# Fitting an antibody to a ParE-like toxin

How does an antibody cover oily side chains when charged ones lie right beside them? Burying hydrocarbon is favorable, but stripping water from a charge is costly unless a polar partner takes its place. This largely helical site on the ParE-like toxin of an Algoriphagus type II ParDE toxin-antitoxin system poses just that problem.

All structures and binding outcomes here are computed predictions, not laboratory measurements.

Target sequence: MAERERFKVILTRSSILRFKDEIFPYLLDNFTAKRVLEIEEELFEKVDSLEFFPYRSTREASLIDDPKEFRFLLYQASQKFELKILFYIDELEKKVYVTDFFHTLKDPSKIKSN

Starting antibody Fv: VH: QVQLTESGPGLVAPSQSLSITCTVSGFPLKSGSYHWVRQPPGKGLEWLVVIYRYDYKEYNSALKSRLSISKDNSKSQVFLKMNSLQTDDTAMYYCARNVAMEYWGQGTTLTVSS VL: DIELTQSPATLSVTPGDSVSLSCRASQSVRFYLHWYQQKSHESPRLLIKYAKILASGIPSRFSGSGSGTDFTLSINSVETEDFGMYFCQQNNDSPYTFGGGTKLEIK

Computed backbone of the complex, before any changes:
């Protein structure tokens, strides 16, 4: 049985600021306090899953030419709320850098890549 | 039940370093964020530092050059180190969990005296 | 750094009175404002998070309001266990500062 490779998941400053400045305020305005806690936990369980098999994910079309080869996972909390978890993989260091939590209904030119 | 317990040296001489530990039970350490806050005797609260999920850190800029924070998820422990202690570093030191600091330890007293 | 100014510094009341405590920020903290109670020789206890959300296990006589720079903690019908210190704290911008506190004491 082959041993699963483990990647270290790192949130970049841009992803942290997106969450604090945009995503979390949106959650508080649109969901009950109990539901907000559930959404946060579900979202970060999805992020945790990148520790294993991060290449299972889809390439990000709006950044297809970026040499970091950005990928995403989707998290959906409701019919009107879906996030892209944007990341790239450093294979040499075995790290996954999450760079954005992007609301899918927004202009993809606004995705943070750093 | 979530519990936080601080432990530290109690008495330290000026110019030496503080190392204090917060031991967390009842919750996986990796799933939370952890703050250090101090309170000099008879005075108010001063925020020192936070460590988030995935080891992102923010420091009180006035103290940043003297502080470091780390955690060990396997031991369920958060560590604070403070260098170059002076008598005005005498305080109760608390660890607290989550962004809104919903859970606090009982604190550990540090006295800096020759 | 964002300064949080709490007023009044001391509030003397009789049990059964209703009171309001003020916290004013030197610049907007949006709704990233939290209220804590600290009794003598105890750790702080979270009362209100994100300006208006009651923390788990806190009696409904406590409530919070405000946004931006002006915030209020209200206690309807003060009980004897409510006497102690009350602090506001912001985590909009680092450093995540605390106010100087309001002492709620028996008249």
């Amino acid at each position: 049985m082959a041993e699963r490779e483990r990647f270290k998941v790192i949130l970049t400053r841009s992803s942290i600021l997106r969450f604090k400045d945009e995503i979390f305020p949106y959650l508080l305005d649109n969901f009950t306090a109990k539901r907000v806690l559930e959404i946060e936990e579900e979202l970060f369980e999805k992020v945790d899953s990148l520790e294993f098999f991060p290449y299972r994910s889809t390439r990000e079309a709006s950044l297809i030419d970026d040499p970091k080869e950005f990928r995403f996972l989707l998290y959906q909390a409701s019919q009107k709320f879906e996030l892209k978890i944007l990341f790239y993989i450093d294979e040499l260091e075995k790290k996954v850098y999450v760079t954005d939590f992007f609301h899918t209904l927004k202009d993809p030119s606004k995705i943070k890549s750093n | 039940q979530v519990q936080l317990t601080e432990s530290g040296p109690g008495l330290v001489a000026p110019s030496q370093s503080l190392s204090i530990t917060c031991t967390v039970s009842g919750f996986p350490l990796k799933s939370g964020s952890y703050h250090w806050v101090r309170q000099p005797p008879g005075k108010g609260l001063e925020w020192l530092v936070v460590i988030y999920r995935y080891d992102y850190k923010e420091y009180n800029s006035a103290l940043k050059s003297r502080l470091s924070i780390s955690k060990d998820n396997s031991k369920s422990q958060v560590f604070l180190k403070m260098n170059s202690l002076q008598t005005d570093d005498t305080a109760m030191y608390y660890c607290a969990r989550n962004v809104a600091m919903e859970y606090w330890g009982q604190g550990t007293t540090l006295t800096v005296s020759s | 750094d964002i300064e949080l100014t709490q007023s009044p510094a001391t509030l003397s009341v009789t049990p059964g009175d209703s009171v309001s405590l003020s916290c004013r920020a030197s610049q907007s903290v949006r709704f990233y404002l939290h209220w804590y109670q600290q009794k003598s020789h105890e750790s702080p206890r979270l009362l209100i998070k994100y300006a208006k959300i009651l923390a788990s296990g806190i009696p409904s006589r406590f409530s919070g309001s405000g946004s931006g720079t002006d915030f209020t903690l209200s206690i309807n019908s003060v009980e004897t266990e409510d006497f102690g210190m009350y602090f506001c704290q912001q985590n909009n911008d680092s450093p995540y500062t605390f106010g100087g506190g309001t002492k709620l004491e028996i008249k």

Numbering runs sequentially along each chain. Antibody residues are labeled heavy or light, and the rest belong to the target. The starting design is the first lead.

## 1. Heavy Tyr54 and light Tyr50

This variant puts aspartate in place of heavy Tyr54 and arginine in place of light Tyr50. The heavy tyrosine, in CDR-H2, nestles among Val9, Leu11, Phe44 and Val47, hydrogen-bonding to Asp48 and the Phe44 backbone. The light tyrosine, in CDR-L2, rests against Phe24 and Leu28.

The edits greatly weaken predicted binding. No reliable bound structure emerges, plausibly because both bring charge to oily surfaces.

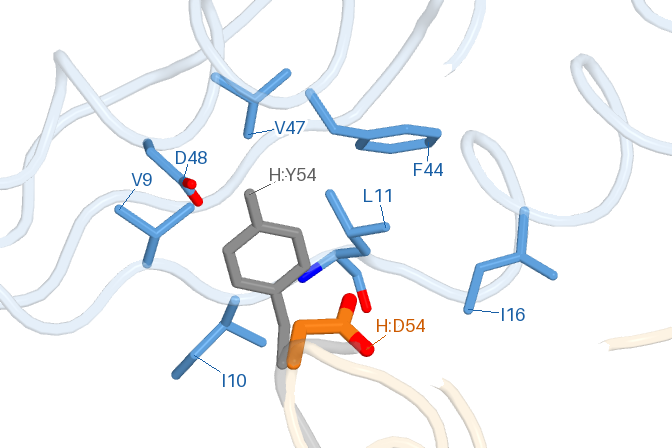
Aspartate (orange) in place of heavy Tyr54 (gray), overlaid on the earlier pose, with target Val9, Leu11, Phe44, Val47 and Asp48 (blue). Here and below, any dashes link polar atoms that lie close in one sampled model; the text goes by what most predictions agree on, which may be fewer bonds.

## 2. Heavy Ser31 and light Tyr50

Glycine goes in place of both heavy Ser31, a CDR-H1 residue without lasting target contact, and light Tyr50, which covers Phe24 and Leu28.

The antibody's modelled hold is far weaker, and its placement becomes uncertain. Losing the ring is a likely cause, though glycine may also loosen either loop.

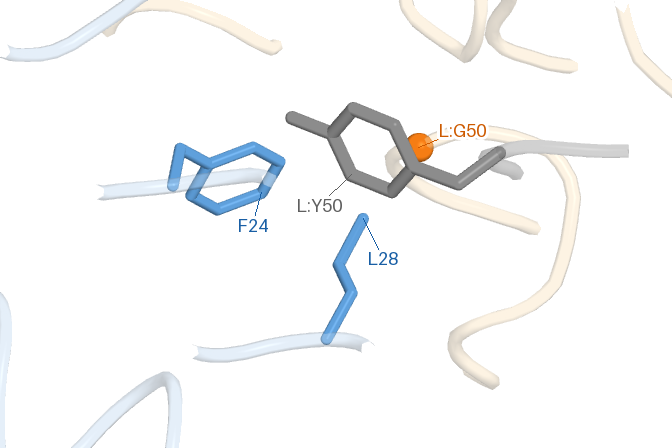
Glycine in place of light Tyr50, with target Phe24 and Leu28.

## 3. Heavy Tyr54 and light Asn92

Here leucine stands in place of heavy Tyr54, on the patch around Phe44, and glutamine in place of light Asn92, whose CDR-L3 backbone hydrogen-bonds to Lys20.

Binding is predicted to deteriorate sharply, leaving no trustworthy contacts to inspect. Leucine is oily but cannot reproduce tyrosine's side-chain hydrogen bonds, which may matter. The glutamine could also contribute.

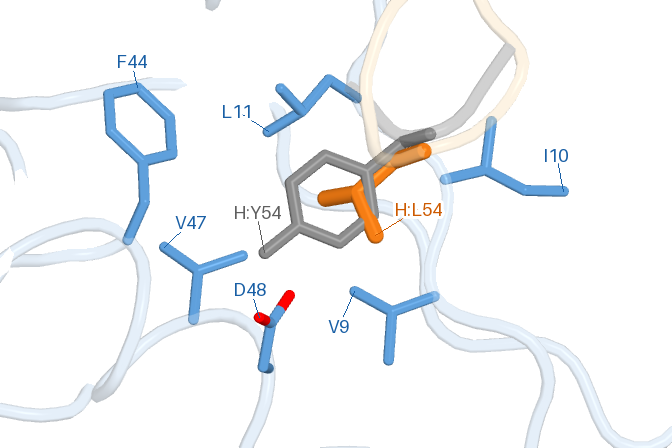
Leucine in place of heavy Tyr54, with target Val9, Leu11, Phe44, Val47 and Asp48.

## 4. Light Arg30 and Asp93

The edits are alanine in place of light Arg30 and asparagine in place of light Asp93. From CDR-L1, the arginine lies against Asp21, forming a salt bridge and a hydrogen bond to its backbone. The aspartate only grazes Lys20.

Computed binding after these edits is much weaker, with no dependable docking geometry. Removing Asp21's charge partner seems the likelier cause.

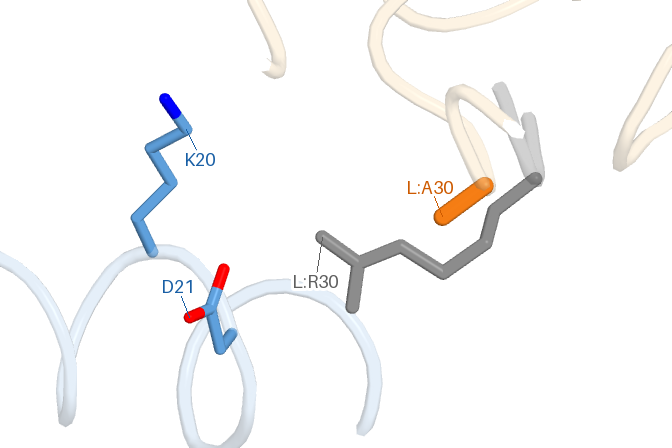
Alanine in place of light Arg30, with target Lys20 and Asp21.

## 5. Light Phe31

This variant has isoleucine in place of light Phe31, whose ring in CDR-L1 meets Pro25 and Leu28.

Predicted binding strength is higher than for the starting design, and the variant becomes the current lead. Isoleucine merely brushes Leu28, so the contacts do not explain the gain.

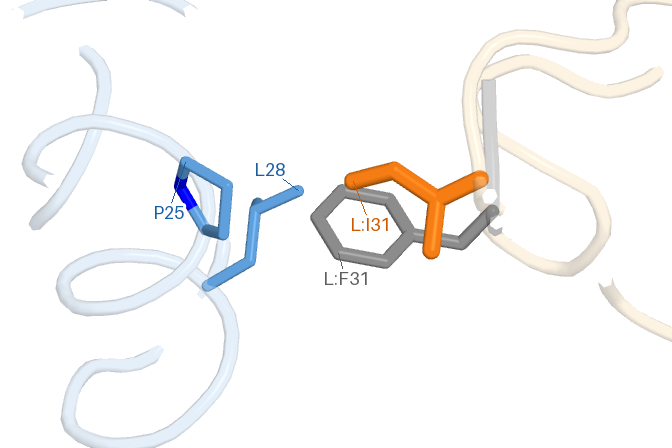
Isoleucine in place of light Phe31, with target Pro25 and Leu28.

## 6. Light Asn92

Next comes tryptophan in place of light Asn92, which binds Lys20 through its backbone.

The edit severely weakens modelled binding, and no convincing arrangement of the complex emerges. Even a backbone contact can depend on the side chain: the bulky indole may crowd its neighbors or distort the loop.

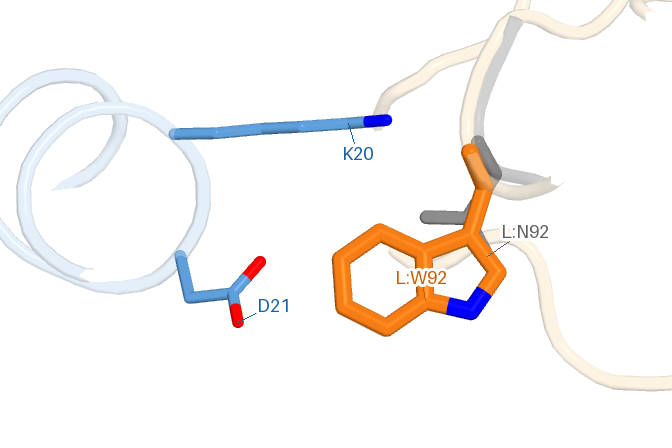
Tryptophan in place of light Asn92, with target Lys20 and Asp21.

## 7. Heavy Tyr52, heavy Glu102 and light Asn91

This variant carries arginine in place of heavy Tyr52 (CDR-H2), aspartate in place of heavy Glu102 (CDR-H3) and serine in place of light Asn91 (CDR-L3). Only the asparagine steadily engages the target, hydrogen-bonding through its backbone to Lys20.

The predicted hold is weaker than the current lead's. Serine keeps that bond and neither heavy residue gains a lasting contact, leaving the decline unexplained.

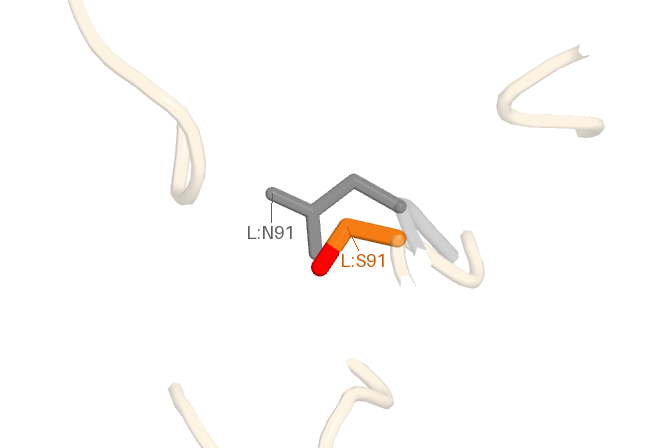
Serine in place of light Asn91, with no target residue near enough to show.

## 8. Light Ile31 and Tyr96

Arginine goes in place of light Ile31, which brushes Leu28, and asparagine in place of light Tyr96, which skims Lys20 from CDR-L3.

Binding is expected to persist about unchanged, so the current lead stays. Arginine lies along Leu28 and forms a salt bridge with Asp29, while asparagine makes no consistent contact. The bridge may only repay the cost of shedding water, or the edits may offset each other.

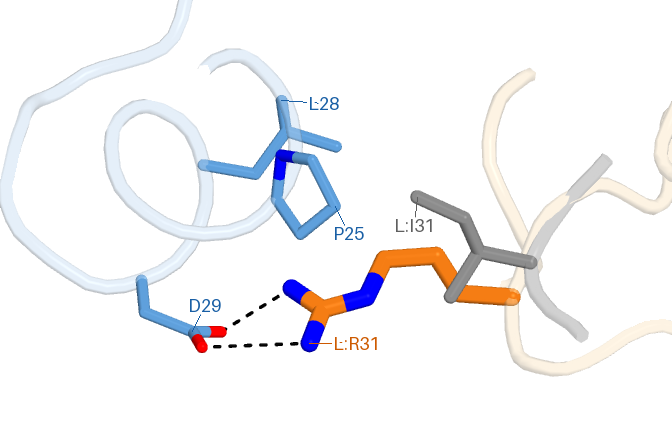
Arginine in place of light Ile31, with target Pro25, Leu28 and Asp29.

## 9. Heavy Arg53 and light Tyr32

The edits are histidine in place of heavy Arg53, which leans on Phe44 from CDR-H2, and methionine in place of light Tyr32, a CDR-L1 residue that touches Lys20 and hydrogen-bonds to its backbone.

Predicted binding after these edits is stronger, making this the current lead. Histidine contacts Phe19 and Phe44, and methionine meets Asp21. The antibody shifts, bringing heavy Val2 and heavy Phe27 against Leu37, and heavy Pro28 against Glu41. Light Tyr50 leaves Phe24, and light Asn92 loses its bond to Lys20. The new seating may explain the gain, but neither edit can claim it alone.

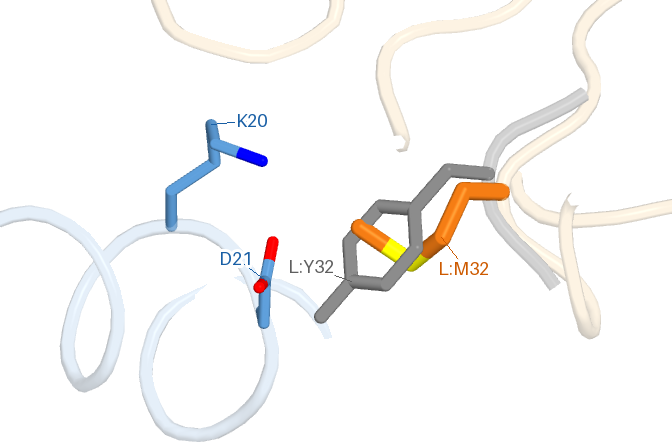
Methionine in place of light Tyr32, with target Lys20 and Asp21 and the old antibody overlaid on the new pose.

## 10. Heavy Lys30, heavy His53 and light Met32

Arginine goes in place of heavy Lys30, which forms a salt bridge from CDR-H1 to Asp48. Arginine also returns in place of heavy His53, which touches Phe19 and Phe44, and tyrosine in place of light Met32, which touches Asp21.

Modelled binding strength is lower than for the current lead. The antibody shifts again, regaining the earlier Phe24 and Lys20 contacts while losing those with Phe19, Leu37 and Glu41. Heavy Arg30 pairs with Asp48 and Glu51 but approaches the positive Arg6. That repulsion or the reversions could be responsible.

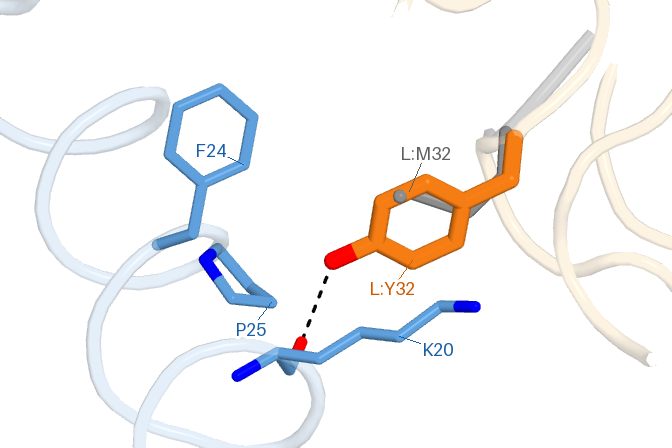
Tyrosine in place of light Met32, with target Lys20, Phe24 and Pro25 and the old antibody overlaid on the new pose.

## 11. Heavy His53, Val99 and Glu102

This variant has arginine in place of heavy His53, asparagine in place of heavy Val99 and aspartate in place of heavy Glu102. The histidine contacts Phe19 and Phe44. In CDR-H3, the valine meets Phe19, Lys20 and Phe24, and the glutamate grazes Leu28.

Together the edits strengthen predicted binding, and all are carried forward. Arginine keeps Phe44 and forms a salt bridge with Glu40, asparagine rests on Lys20, and aspartate has no regular partner. Heavy Tyr52 now reaches Lys20, light Tyr50 regains Phe24 and light Ile53 meets Leu28, while the Leu37 and Glu41 contacts disappear. The bridge and redistributed packing may both help.

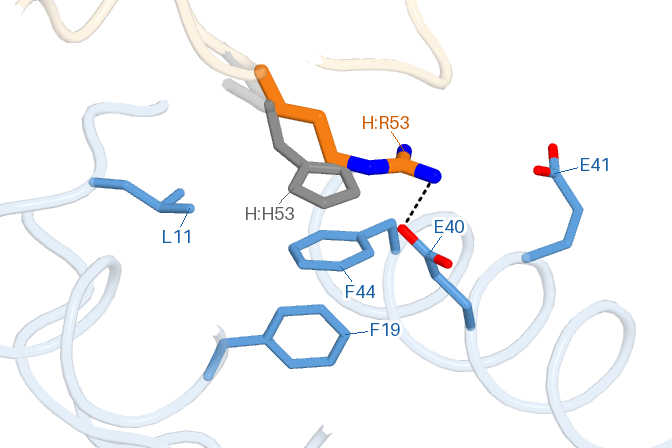
Arginine in place of heavy His53, with target Phe19, Glu40, Glu41 and Phe44.

## 12. Heavy Tyr54 and Tyr56

Isoleucine goes in place of heavy Tyr54, still on the Phe44 patch and bonded to Asp48. Tryptophan goes in place of heavy Tyr56, its CDR-H2 neighbor against Arg13 and Ile16.

The computed hold is far weaker, and the antibody cannot be placed reliably. This fits a need for tyrosine's ring and hydroxyl at heavy position 54, although tryptophan's bulk may also hurt.

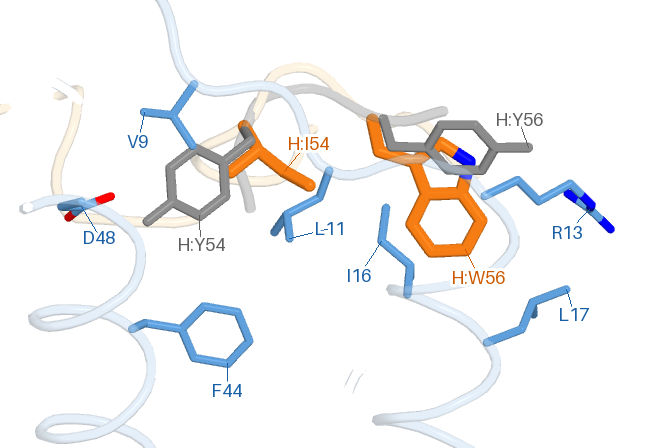
Isoleucine in place of heavy Tyr54 and tryptophan in place of heavy Tyr56, with target Leu11, Arg13, Ile16, Phe44 and Asp48.

## 13. Heavy Tyr52, heavy Tyr56 and light Arg30

The edits are valine in place of heavy Tyr52, which touches Ile16 and Lys20; phenylalanine in place of heavy Tyr56, against Arg13 and Ile16; and glutamine in place of light Arg30, Asp21's salt-bridge partner.

Binding is expected to deteriorate greatly, and the bound geometry is uncertain. A ring, a hydroxyl and a charge vanish together, and any of them might matter.

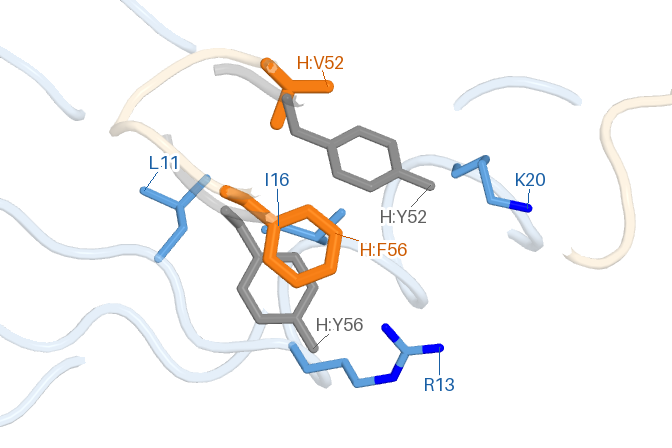
Phenylalanine in place of heavy Tyr56 and valine in place of heavy Tyr52, with target Arg13, Ile16 and Lys20.

## 14. Heavy Tyr56

The sole edit is leucine in place of heavy Tyr56, which lies against Arg13 and Ile16.

Predicted binding after this edit is much weaker. Leucine touches the same residues, though light Met32 loses contact with Lys20. The contacts hardly explain so large a drop, but a flat aromatic face may suit Arg13's charged group better than a branched hydrocarbon does.

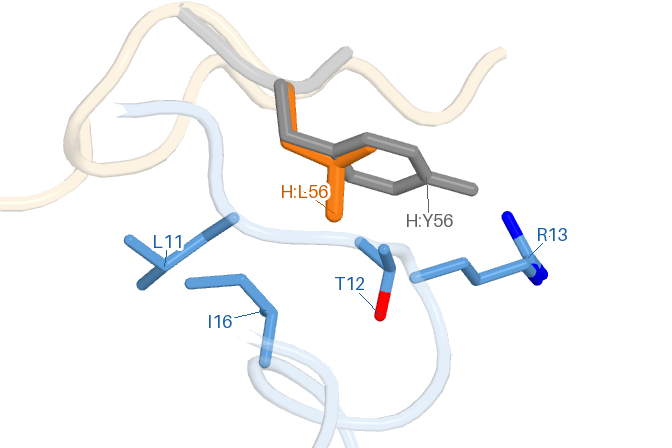
Leucine in place of heavy Tyr56, with target Arg13 and Ile16.

## 15. Heavy Asn99 and light Tyr50

Aspartate goes in place of heavy Asn99, which rests on Lys20, and tryptophan in place of light Tyr50, which spans Phe24, Pro25 and Leu28.

Modelled binding strength is far lower than for the current lead. Aspartate scarcely reaches Lys20 despite their opposite charges, and tryptophan keeps Phe24 and Leu28 but loses Pro25. Heavy Tyr52 leaves Ile16, light Ile53 leaves Leu28, and light Met32 trades Lys20 for Pro25. Disturbed packing may outweigh the new hydrogen bonds from heavy Tyr52 to Lys20 and from light Arg30 to the Asp21 backbone.

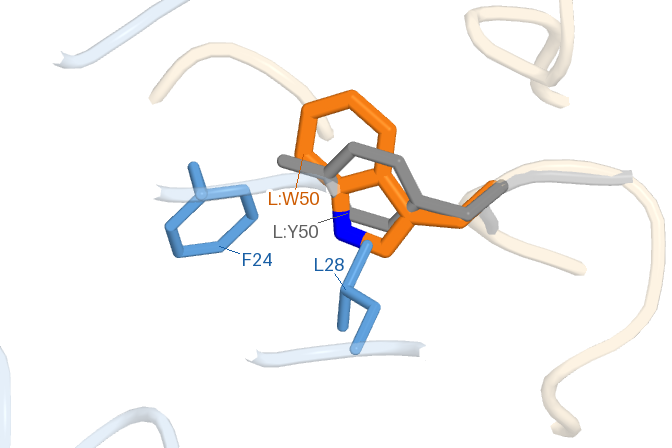
Tryptophan in place of light Tyr50, with target Phe24 and Leu28 and the old antibody overlaid on the new pose.

## The resulting design

Variant 11 is the best overall, with far stronger predicted binding than the start. It carries isoleucine in place of light Phe31, methionine in place of light Tyr32, asparagine in place of heavy Val99 and aspartate in place of heavy Glu102.

Final sequence: VH: QVQLTESGPGLVAPSQSLSITCTVSGFPLKSGSYHWVRQPPGKGLEWLVVIYRYDYKEYNSALKSRLSISKDNSKSQVFLKMNSLQTDDTAMYYCARNNAMDYWGQGTTLTVSS VL: DIELTQSPATLSVTPGDSVSLSCRASQSVRIMLHWYQQKSHESPRLLIKYAKILASGIPSRFSGSGSGTDFTLSINSVETEDFGMYFCQQNNDSPYTFGGGTKLEIK

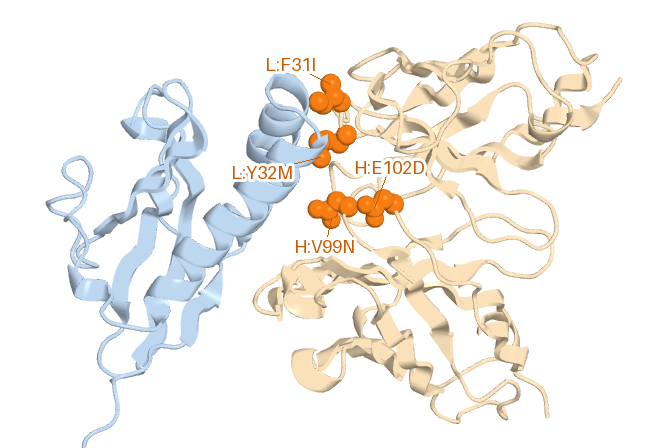
The final complex, with the target pale blue, the antibody pale orange and side chains that differ from the start as orange spheres.

## What this target wants

The predictions favor side chains that combine packing with polarity. Heavy Tyr54 covers Val9, Leu11, Phe44 and Val47 while hydrogen-bonding to Asp48, and light Tyr50 covers Phe24, Pro25 and Leu28. Heavy Tyr56 lies against Arg13 and Ile16, and is the only one of these tested alone.

Around them, the favored design pairs bases with target acids: light Arg30 with Asp21, heavy Lys30 with Asp48 and heavy Arg53 with Glu40. Lys20 is held by heavy Tyr52, heavy Asn99, light Met32 and the light Asn91 backbone. In CDR-L1, the predictions prefer isoleucine to phenylalanine at position 31 and, less certainly, methionine to tyrosine at 32.

They argue against tryptophan at light position 92 and leucine at heavy position 56. Combined edits also discourage replacing heavy Tyr54, light Tyr50 or light Arg30. Extra salt bridges and hydrogen bonds are no guarantee of better predicted binding, so judge each alongside the packing around it.